# Recognising a mixed apolar and charged surface: a nanobody against a SnoaL-like protein

A surface that sets alanines, leucines and phenylalanines among arginines and glutamates poses a chemical problem: a binder must cover the apolar groups while compensating any charges it strips of water. A largely helical site on a SnoaL-like protein from Actinophytocola presents this problem to a nanobody. All structures and outcomes here come from prediction, with nothing measured.

Target sequence: MLDPIELADRYVAVWNEPSSEVRRATVGALWADDGMHFLQPPDEAAKAAERLSLVAVFQARGHDQLTARVERAYDEFVAPGTMTFRRHGDVARVHDVVRLGWEAVSGDAVVGWGTDVLLLDADGRIRADYQFIEA

Starting nanobody: QVQLVESGGGLVQPRGSLRLSCAASGFTPSILFMSWYRQAPGKEREMVSTISMFVPATNYSDSVKGRFTISRDNAKNTVYLHMNSLKPEDTAVYYCNAITLFSSPWGQGTQVTVSS

Predicted starting complex, target first:
């Protein structure tokens, strides 16, 4: 079984990874074949959806969609050279659930942070990732 | 980052028409919704219209419903506000707003003045 801290560090690292081939390989190693990623809708997106009588659901399923999700975040936030992500705070585990925190850093400044709750399968791979962007 | 530039404002007579444009640049595939807001002198900024960038869903404030139409051209990364039957009460600075997963940037605004 992968140490929870090692899992959390590998998880955060994939969002900073510049090689598309390494990103895909790491997603394949960390997530189950049918693994999922759920992003908490930002408040303004949820409000806009409600005005349109819609419910915003931000998800990726399977390695192709998960890789695309990670790549899009890399391209938008990390590739321009203005931001990186790092693990922050304690990593906690209860049964097959791992909770970790992270920060987005620009130079010396923390410009964002969040929490991920990872539900693991029997092999210790991520079957569901619930991502909360808290600021 | 996403950057927004409004254009198409100007002076128009009552019952006239005007088309505003909001051109988006930067990482535009991240845009989920775009909205027009307006702010008249001495008043708070108010929502005018919202459009989904992926499904055919739109919304209008009661004050403009039936007179204004929001539309999008994804190939140009541009959203339009078609304003018809304009009234002096529509005089305001009109702002474009985008909503992404991570931010809600605003444009600089474009002035619409309907002569009284």
């Amino acid at each position: 079984m992968l140490d929870p801290i090692e899992l959390a560090d590998r998880y955060v690292a994939v969002w900073n990874e510049p090689s598309s081939e390494v990103r895909r390989a790491t997603v394949g190693a960390l997530w189950a074949d049918d693994g999922m990623h759920f992003l908490q809708p930002p408040d303004e997106a949820a409000k806009a959806a409600e005005r349109l009588s819609l419910v915003a659901v931000f998800q990726a399923r399977g390695h192709d969609q998960l890789t695309a999700r990670v790549e899009r975040a890399y391209d938008e936030f990390v590739a321009p050279g203005t931001m990186t992500f790092r693990r922050h705070g304690d990593v906690a585990r209860v049964h097959d659930v791992v909770r970790l925190g992270w920060e987005a850093v620009s130079g010396d400044a923390v410009v964002g942070w969040g929490t991920d709750v990872l539900l693991l399968d029997a092999d210790g791979r991520i079957r569901a990732d619930y991502q909360f962007i808290e600021a | 980052q996403v950057q927004l530039v409004e254009s198409g404002g100007g002076l128009v007579q009552p019952r006239g028409s005007l088309r505003l444009s909001c051109a988006a640049s930067g990482f535009t595939p991240s845009i989920l919704f775009m909205s027009w807001y307006r702010q008249a002198p001495g008043k708070e900024r108010e929502m005018v219209s919202t459009i989904s960038m992926f499904v055919p869903a739109t919304n209008y404030s009661d004050s403009v419903k039936g007179r204004f139409t929001i539309s999008r051209d994804n190939a140009k990364n541009t959203v339009y506000l078609h304003m018809n039957s304009l009234k002096p009460e529509d005089t305001a600075v009109y702002y474009c707003n985008a909503i992404t997963l991570f931010s809600s940037p605003w444009g600089q605004g474009t002035q619409v003045t309907v002569s009284s």

Numbering runs sequentially along each chain and follows no antibody scheme.

## CDR3 and the charged helices

The first mutant, p.Leu101Glu/p.Ser103Lys, alters the binder's CDR3, where Leu101 rests against target Leu39, Pro42 and Phe58, and Ser103 has no steady partner. The predicted effect on binding is an improvement, and the mutant becomes the running best. Glu101 still touches target Phe58 and forms salt bridges with target Arg69 and Arg72, while Lys103 pairs with target Glu76. Charge complementarity probably explains the gain, though neither substitution is tested alone.

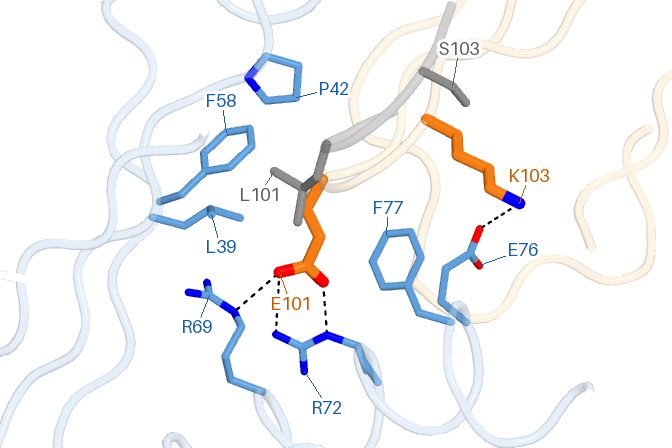
Binder p.Leu101Glu/p.Ser103Lys, with old side chains gray, new ones orange, and target residues, including Phe58, Arg69, Arg72 and Glu76, blue. Only one of the repeated predictions is pictured each time, with dashes for its possible hydrogen bonds; the discussion ignores those that don't recur across predictions.

In p.Asn59Asp/p.Ile99Asn, binder Asn59 of CDR2 starts out hydrogen-bonded to the backbone of target Arg51, and Ile99 of CDR3 lies against target Glu44 and Ala45. The pair is predicted to weaken binding and is dropped. Asp59 only grazes the target, and Asn99 keeps Ala45 alone. Aspartate lacks the amide donor of asparagine, which may explain the missing hydrogen bond.

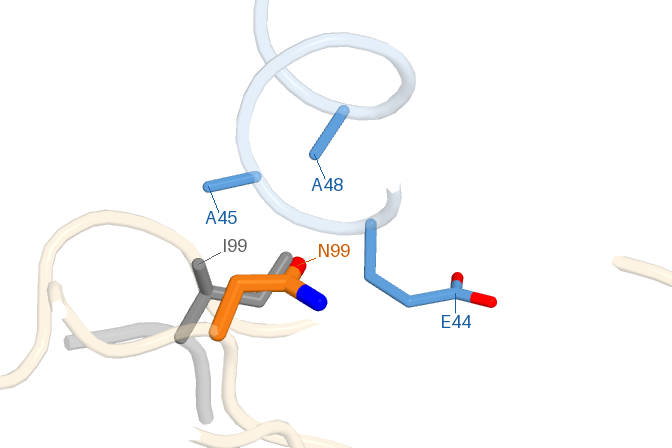
Binder p.Ile99Asn beside target Glu44, Ala45 and Ala48.

## The helical face around target Ala48

The mutant p.Phe33Ile/p.Ala57Tyr replaces a CDR1 ring covering target Ala48, Ala49 and Leu52, and a CDR2 methyl group touching Leu52. It is expected to bind less avidly than the running best, which stands. Ile33 keeps the same partners and Tyr57 adds target Leu54, so the contacts do not explain the loss.

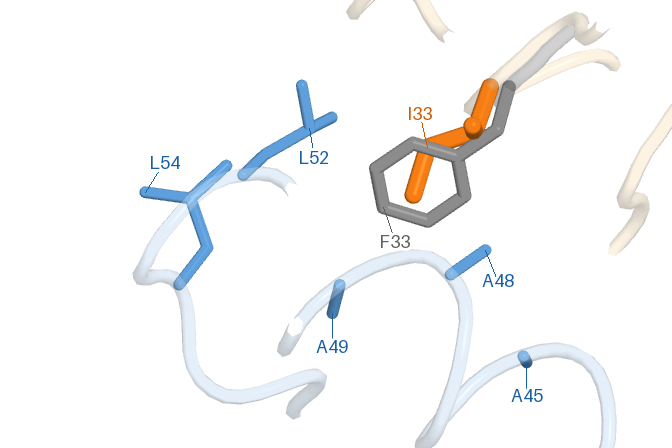
Binder p.Phe33Ile beside target Ala48, Ala49 and Leu52.

The substitution p.Ile99Thr returns to the isoleucine over target Glu44 and Ala45. Once it is made, the modelled interaction is strengthened, giving a new running best. Thr99 keeps both contacts, binder framework Tyr37 gains a hydrogen bond to target Glu44, and binder Phe33 reaches target Leu54. A smaller, more polar side chain that remains branched plausibly suits the nearby carboxylate and lets its neighbours settle closer.

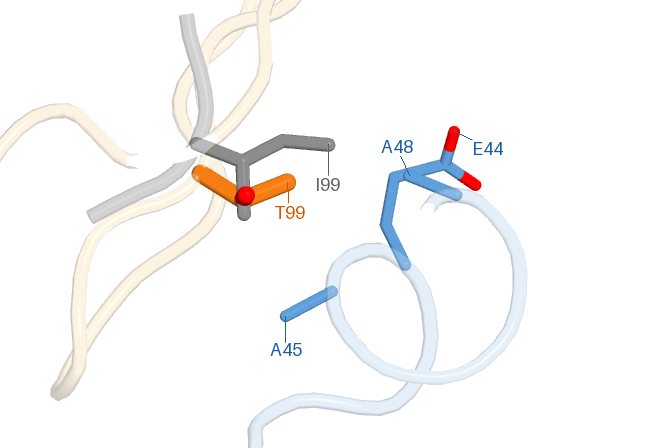
Binder p.Ile99Thr beside target Glu44, Ala45 and Ala48.

In CDR2, p.Thr50Asn/p.Ile51Ala replaces a threonine that hydrogen-bonds to target Arg51 and touches Ala48 and Leu52, along with an isoleucine that only brushes Leu52. The change sharply decreases predicted affinity and is discarded. Asn50 bonds to the backbone of target Ala48 instead, and binder Ser35 also loses its hydrogen bond to Arg51. Depriving this arginine of polar partners is the likely cost.

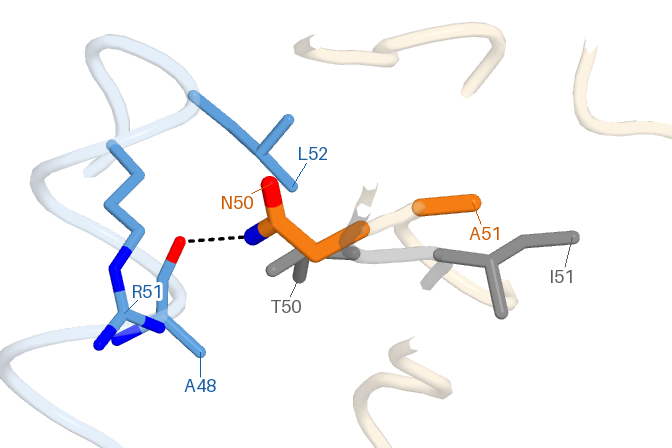
Binder p.Thr50Asn/p.Ile51Ala beside target Ala48, Arg51 and Leu52.

## Along CDR1 and CDR2

The substitution p.Met34Val changes a CDR1 residue with no steady target contact. Its computed effect on binding is about neutral, so methionine stays. Valine likewise finds no partner, presumably because this side chain faces the nanobody's core.

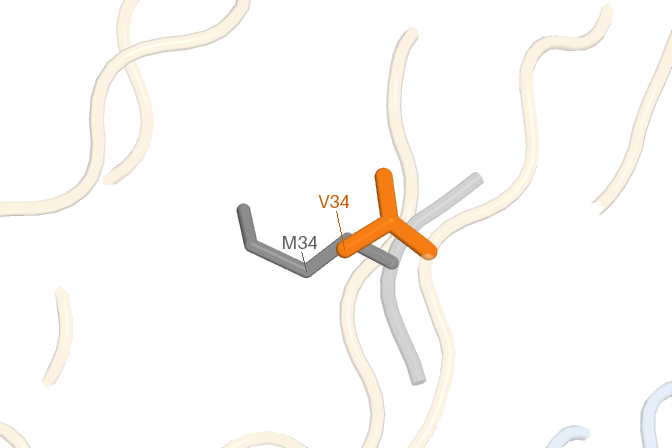
Binder p.Met34Val, with no target residue near enough to draw.

In CDR2, p.Pro56Asp replaces a proline that makes no lasting contact with the target. It leaves predicted binding essentially unchanged and is not adopted. Asp56 is also unengaged, and its charge probably remains in water.

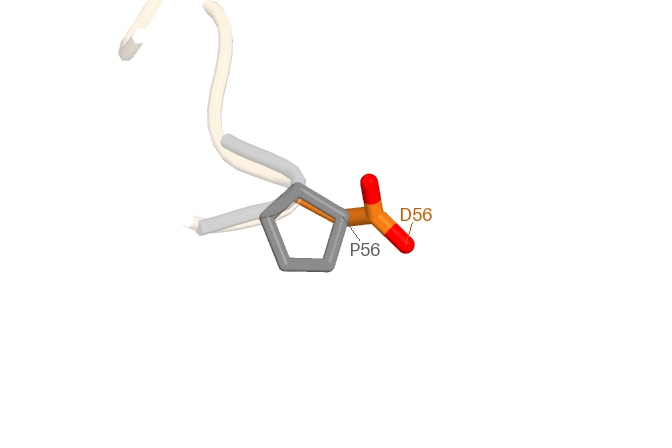
Binder p.Pro56Asp, with no target residue near enough to draw.

## The region around target Phe77

The mutant p.Phe33Tyr/p.Phe102Val changes two binder rings: Phe33 covers target Ala48, Ala49, Leu52 and Leu54, while Phe102 of CDR3 sits among target Leu39, Arg72, Ala73, Glu76 and Phe77. It is expected to bind far less avidly than the running best and is set aside. Tyr33 loses Leu54, Val102 reaches only target Phe77 and Ile133, and binder Lys103 loses its salt bridge. Valine seems too small to replace the ring, although Tyr33 may share the blame.

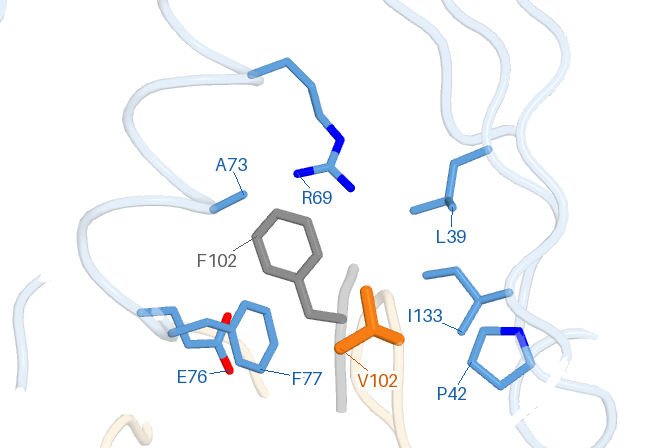
Binder p.Phe102Val among target Leu39, Ala73, Glu76, Phe77 and Ile133.

In p.Phe54Asp/p.Phe102Val, the same CDR3 substitution accompanies one at binder Phe54, a CDR2 residue without a steady partner. The modelled interaction is severely undermined, and the running best stands. Asp54 remains out of contact, and Val102 retains only target Phe77. Both valine mutants thus point to lost packing at binder position 102, without isolating it.

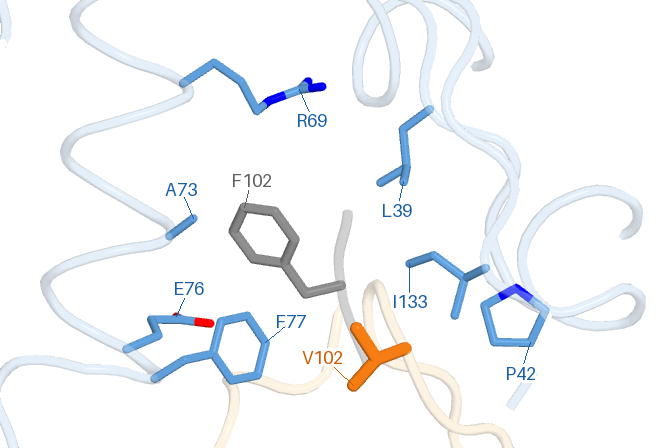
Binder p.Phe102Val with target Leu39, Ala73 and Phe77.

## The flanks at target Arg72 and Leu54

The mutant p.Pro29Val/p.Val55Leu alters a CDR1 proline with no steady contact and a CDR2 valine that just grazes target Leu54. It increases predicted affinity and becomes the running best. Val29 now lies against target Arg72, Leu55 meets target Leu54, and binder Thr28 hydrogen-bonds to target Glu76. Leucine's longer reach and a loop freed from proline's constraint may both contribute.

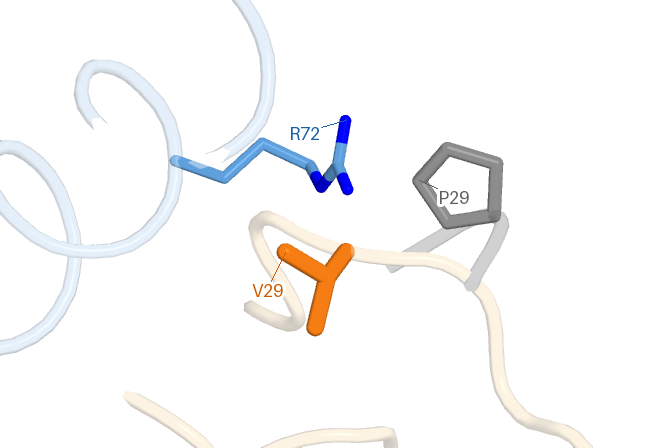
Binder p.Pro29Val beside target Arg72, with the old binder superposed on the new pose.

## Between target Glu44 and Arg51

In CDR1, p.Phe33Ser/p.Ser35Leu replaces the ring over the target's alanine and leucine patch and the serine hydrogen-bonded to target Arg51. The predicted effect is a large reduction in binding, and the pair is rejected. No reliable pose emerges to show new contacts, but losing both apolar cover and a hydroxyl partner for arginine is a plausible cause.

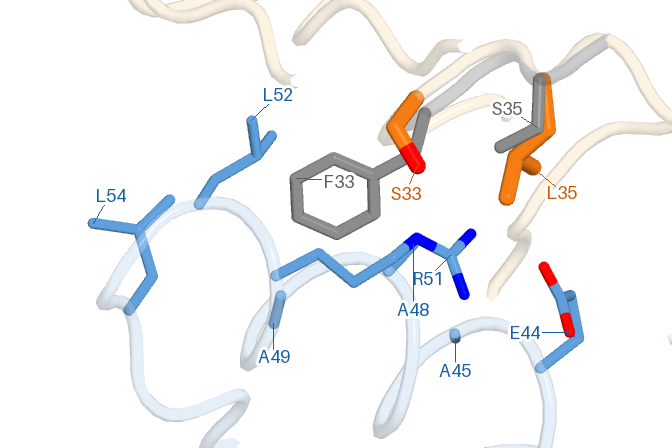
Binder p.Phe33Ser/p.Ser35Leu, superposed on the earlier design's pose, near target Ala48, Arg51 and Leu52.

The mutant p.Ser35Asn/p.Thr99Tyr enlarges that same serine and the threonine over target Glu44 and Ala45. It greatly weakens modelled binding and is not kept. Asn35 still bonds to target Arg51 and Tyr99 adds target Ala48, but binder Tyr37 loses Glu44 and binder Phe33 loses Leu54. The extra bulk may hold the surfaces apart.

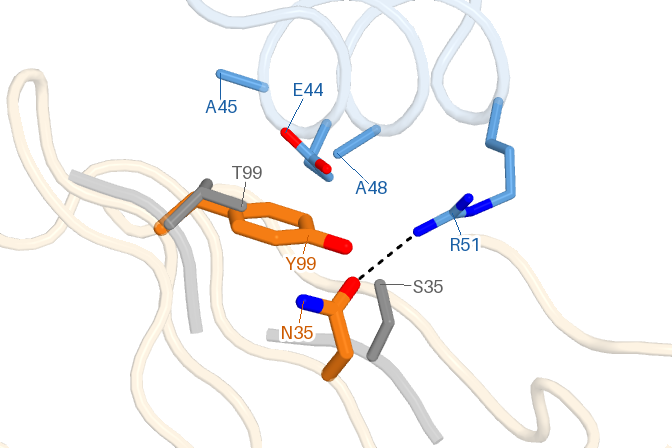
Binder p.Ser35Asn/p.Thr99Tyr beside target Glu44, Ala45, Ala48 and Arg51.

With p.Thr99Ile, the threonine over target Glu44 and Ala45 reverts to the starting residue. This binder is expected to hold the target far less avidly, so threonine stays. Ile99 touches the same residues, yet binder Tyr37 and Phe33 lose target Glu44 and Leu54 respectively. This mirrors the earlier gain and suggests that position 99 acts through the fit of its neighbours.

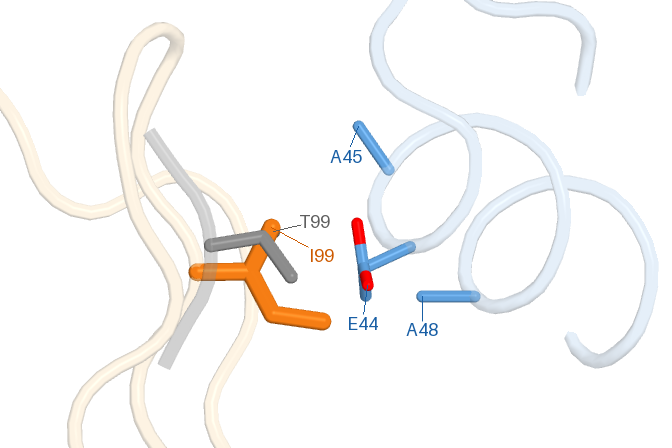
Binder p.Thr99Ile beside target Glu44, Ala45 and Ala48.

The pair p.Ser35Tyr/p.Ala57Ile enlarges the serine bonded to target Arg51 and the alanine touching target Leu52. Once it is made, the computed interaction is badly undermined, and the running best is retained. The complex cannot be modelled with confidence, so crowding around the target helix is only a conjecture.

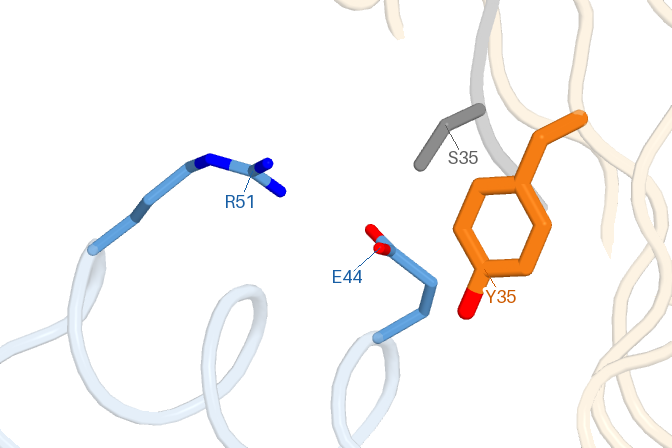
Binder p.Ser35Tyr beside target Glu44 and Arg51.

## CDR3 between the helices

The mutant p.Phe102Lys/p.Ser104Val replaces the ring lodged among target Leu39, Ala73 and Phe77, and a CDR3 serine touching target Glu44. It steeply decreases predicted affinity and is dropped. The pose is uncertain, but a flexible, charged lysine is probably a poor substitute for a ring among apolar groups.

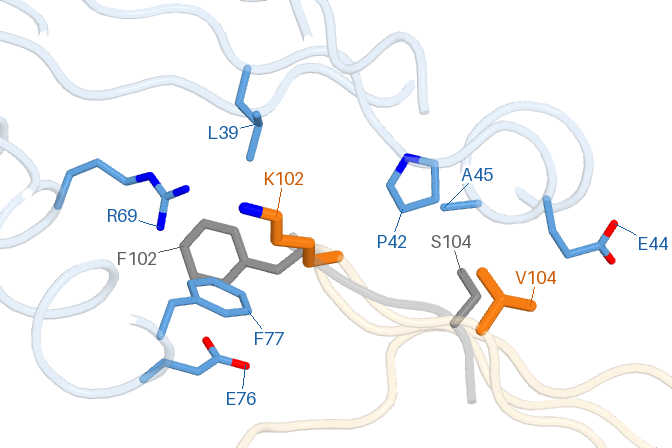
Binder p.Phe102Lys/p.Ser104Val near target Leu39, Glu44, Glu76 and Phe77.

In p.Phe102Glu/p.Ser104Leu, the same ring and serine give way to an acid and a leucine. The computed effect is a large reduction in binding, again without a dependable pose, and neither is retained. Either charge appears unwelcome at binder position 102, although both mutants also enlarge position 104.

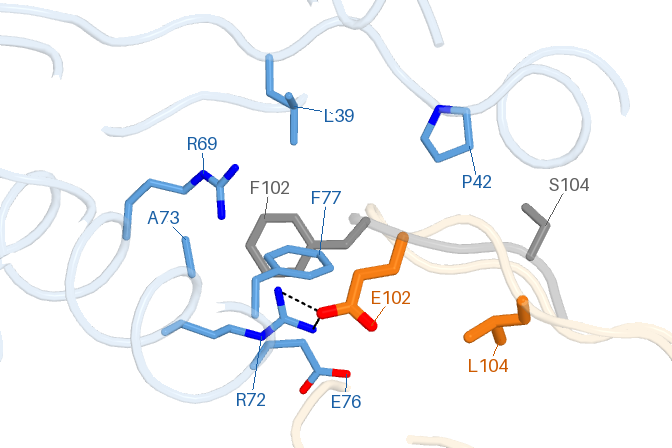
Binder p.Phe102Glu/p.Ser104Leu near target Leu39, Arg69, Arg72 and Phe77.

The mutant p.Thr99Tyr/p.Phe102Trp enlarges the threonine over target Glu44 and Ala45 and the ring beside target Phe77. It is predicted to weaken binding greatly and is discarded. Tyr99 gains a hydrogen bond to target Arg51, but binder Tyr37 loses Glu44. Trp102 gains target Arg69 while giving up Arg72 and Glu76. Bulk at position 99 probably disturbs the fit again, which leaves tryptophan's own effect unresolved.

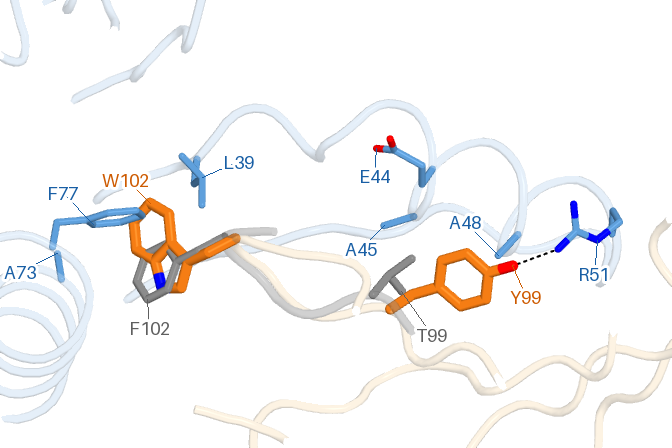
Binder p.Thr99Tyr/p.Phe102Trp beside target Leu39, Glu44, Arg51 and Phe77.

## The whole interface

The best design overall carries p.Pro29Val/p.Val55Leu/p.Ile99Thr/p.Leu101Glu/p.Ser103Lys. Its interface is modelled with confidence, and its predicted binding is far better than that of the starting nanobody.

Final sequence: QVQLVESGGGLVQPRGSLRLSCAASGFTVSILFMSWYRQAPGKEREMVSTISMFLPATNYSDSVKGRFTISRDNAKNTVYLHMNSLKPEDTAVYYCNATTEFKSPWGQGTQVTVSS

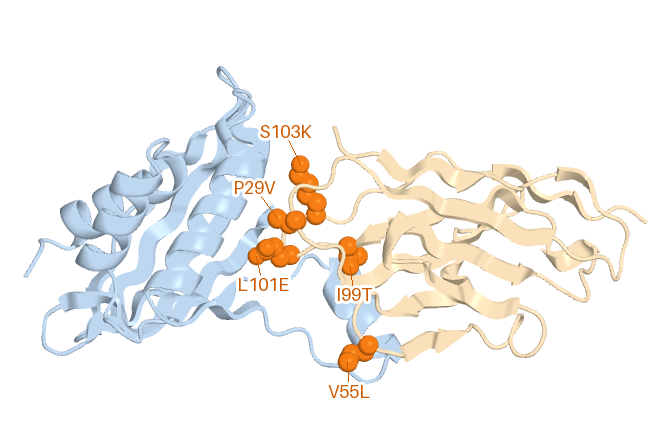
The final complex, with the target pale blue, the binder pale orange, and side chains that differ from the start as orange spheres.

The predictions favor phenylalanine at binder positions 33 and 102, covering the apolar patches around target Leu52 and Phe77. Beside them they favor matched charges, with binder Glu101 facing target Arg69 and Arg72, and binder Lys103 facing target Glu76. Target Arg51 is best served by compact, neutral hydrogen-bonding partners: binder Ser35, Thr50 and Asn59. Threonine at position 99 appears to let binder Tyr37 reach target Glu44, while binder Val29 and Leu55 extend the packing at the flanks.

The predictions disfavor isoleucine at position 99. On the less certain evidence of paired substitutions, they also disfavor shrinking either central ring, placing a charge at 102, adding bulk at 35 or 99, and disturbing the hydrogen bonds to target Arg51.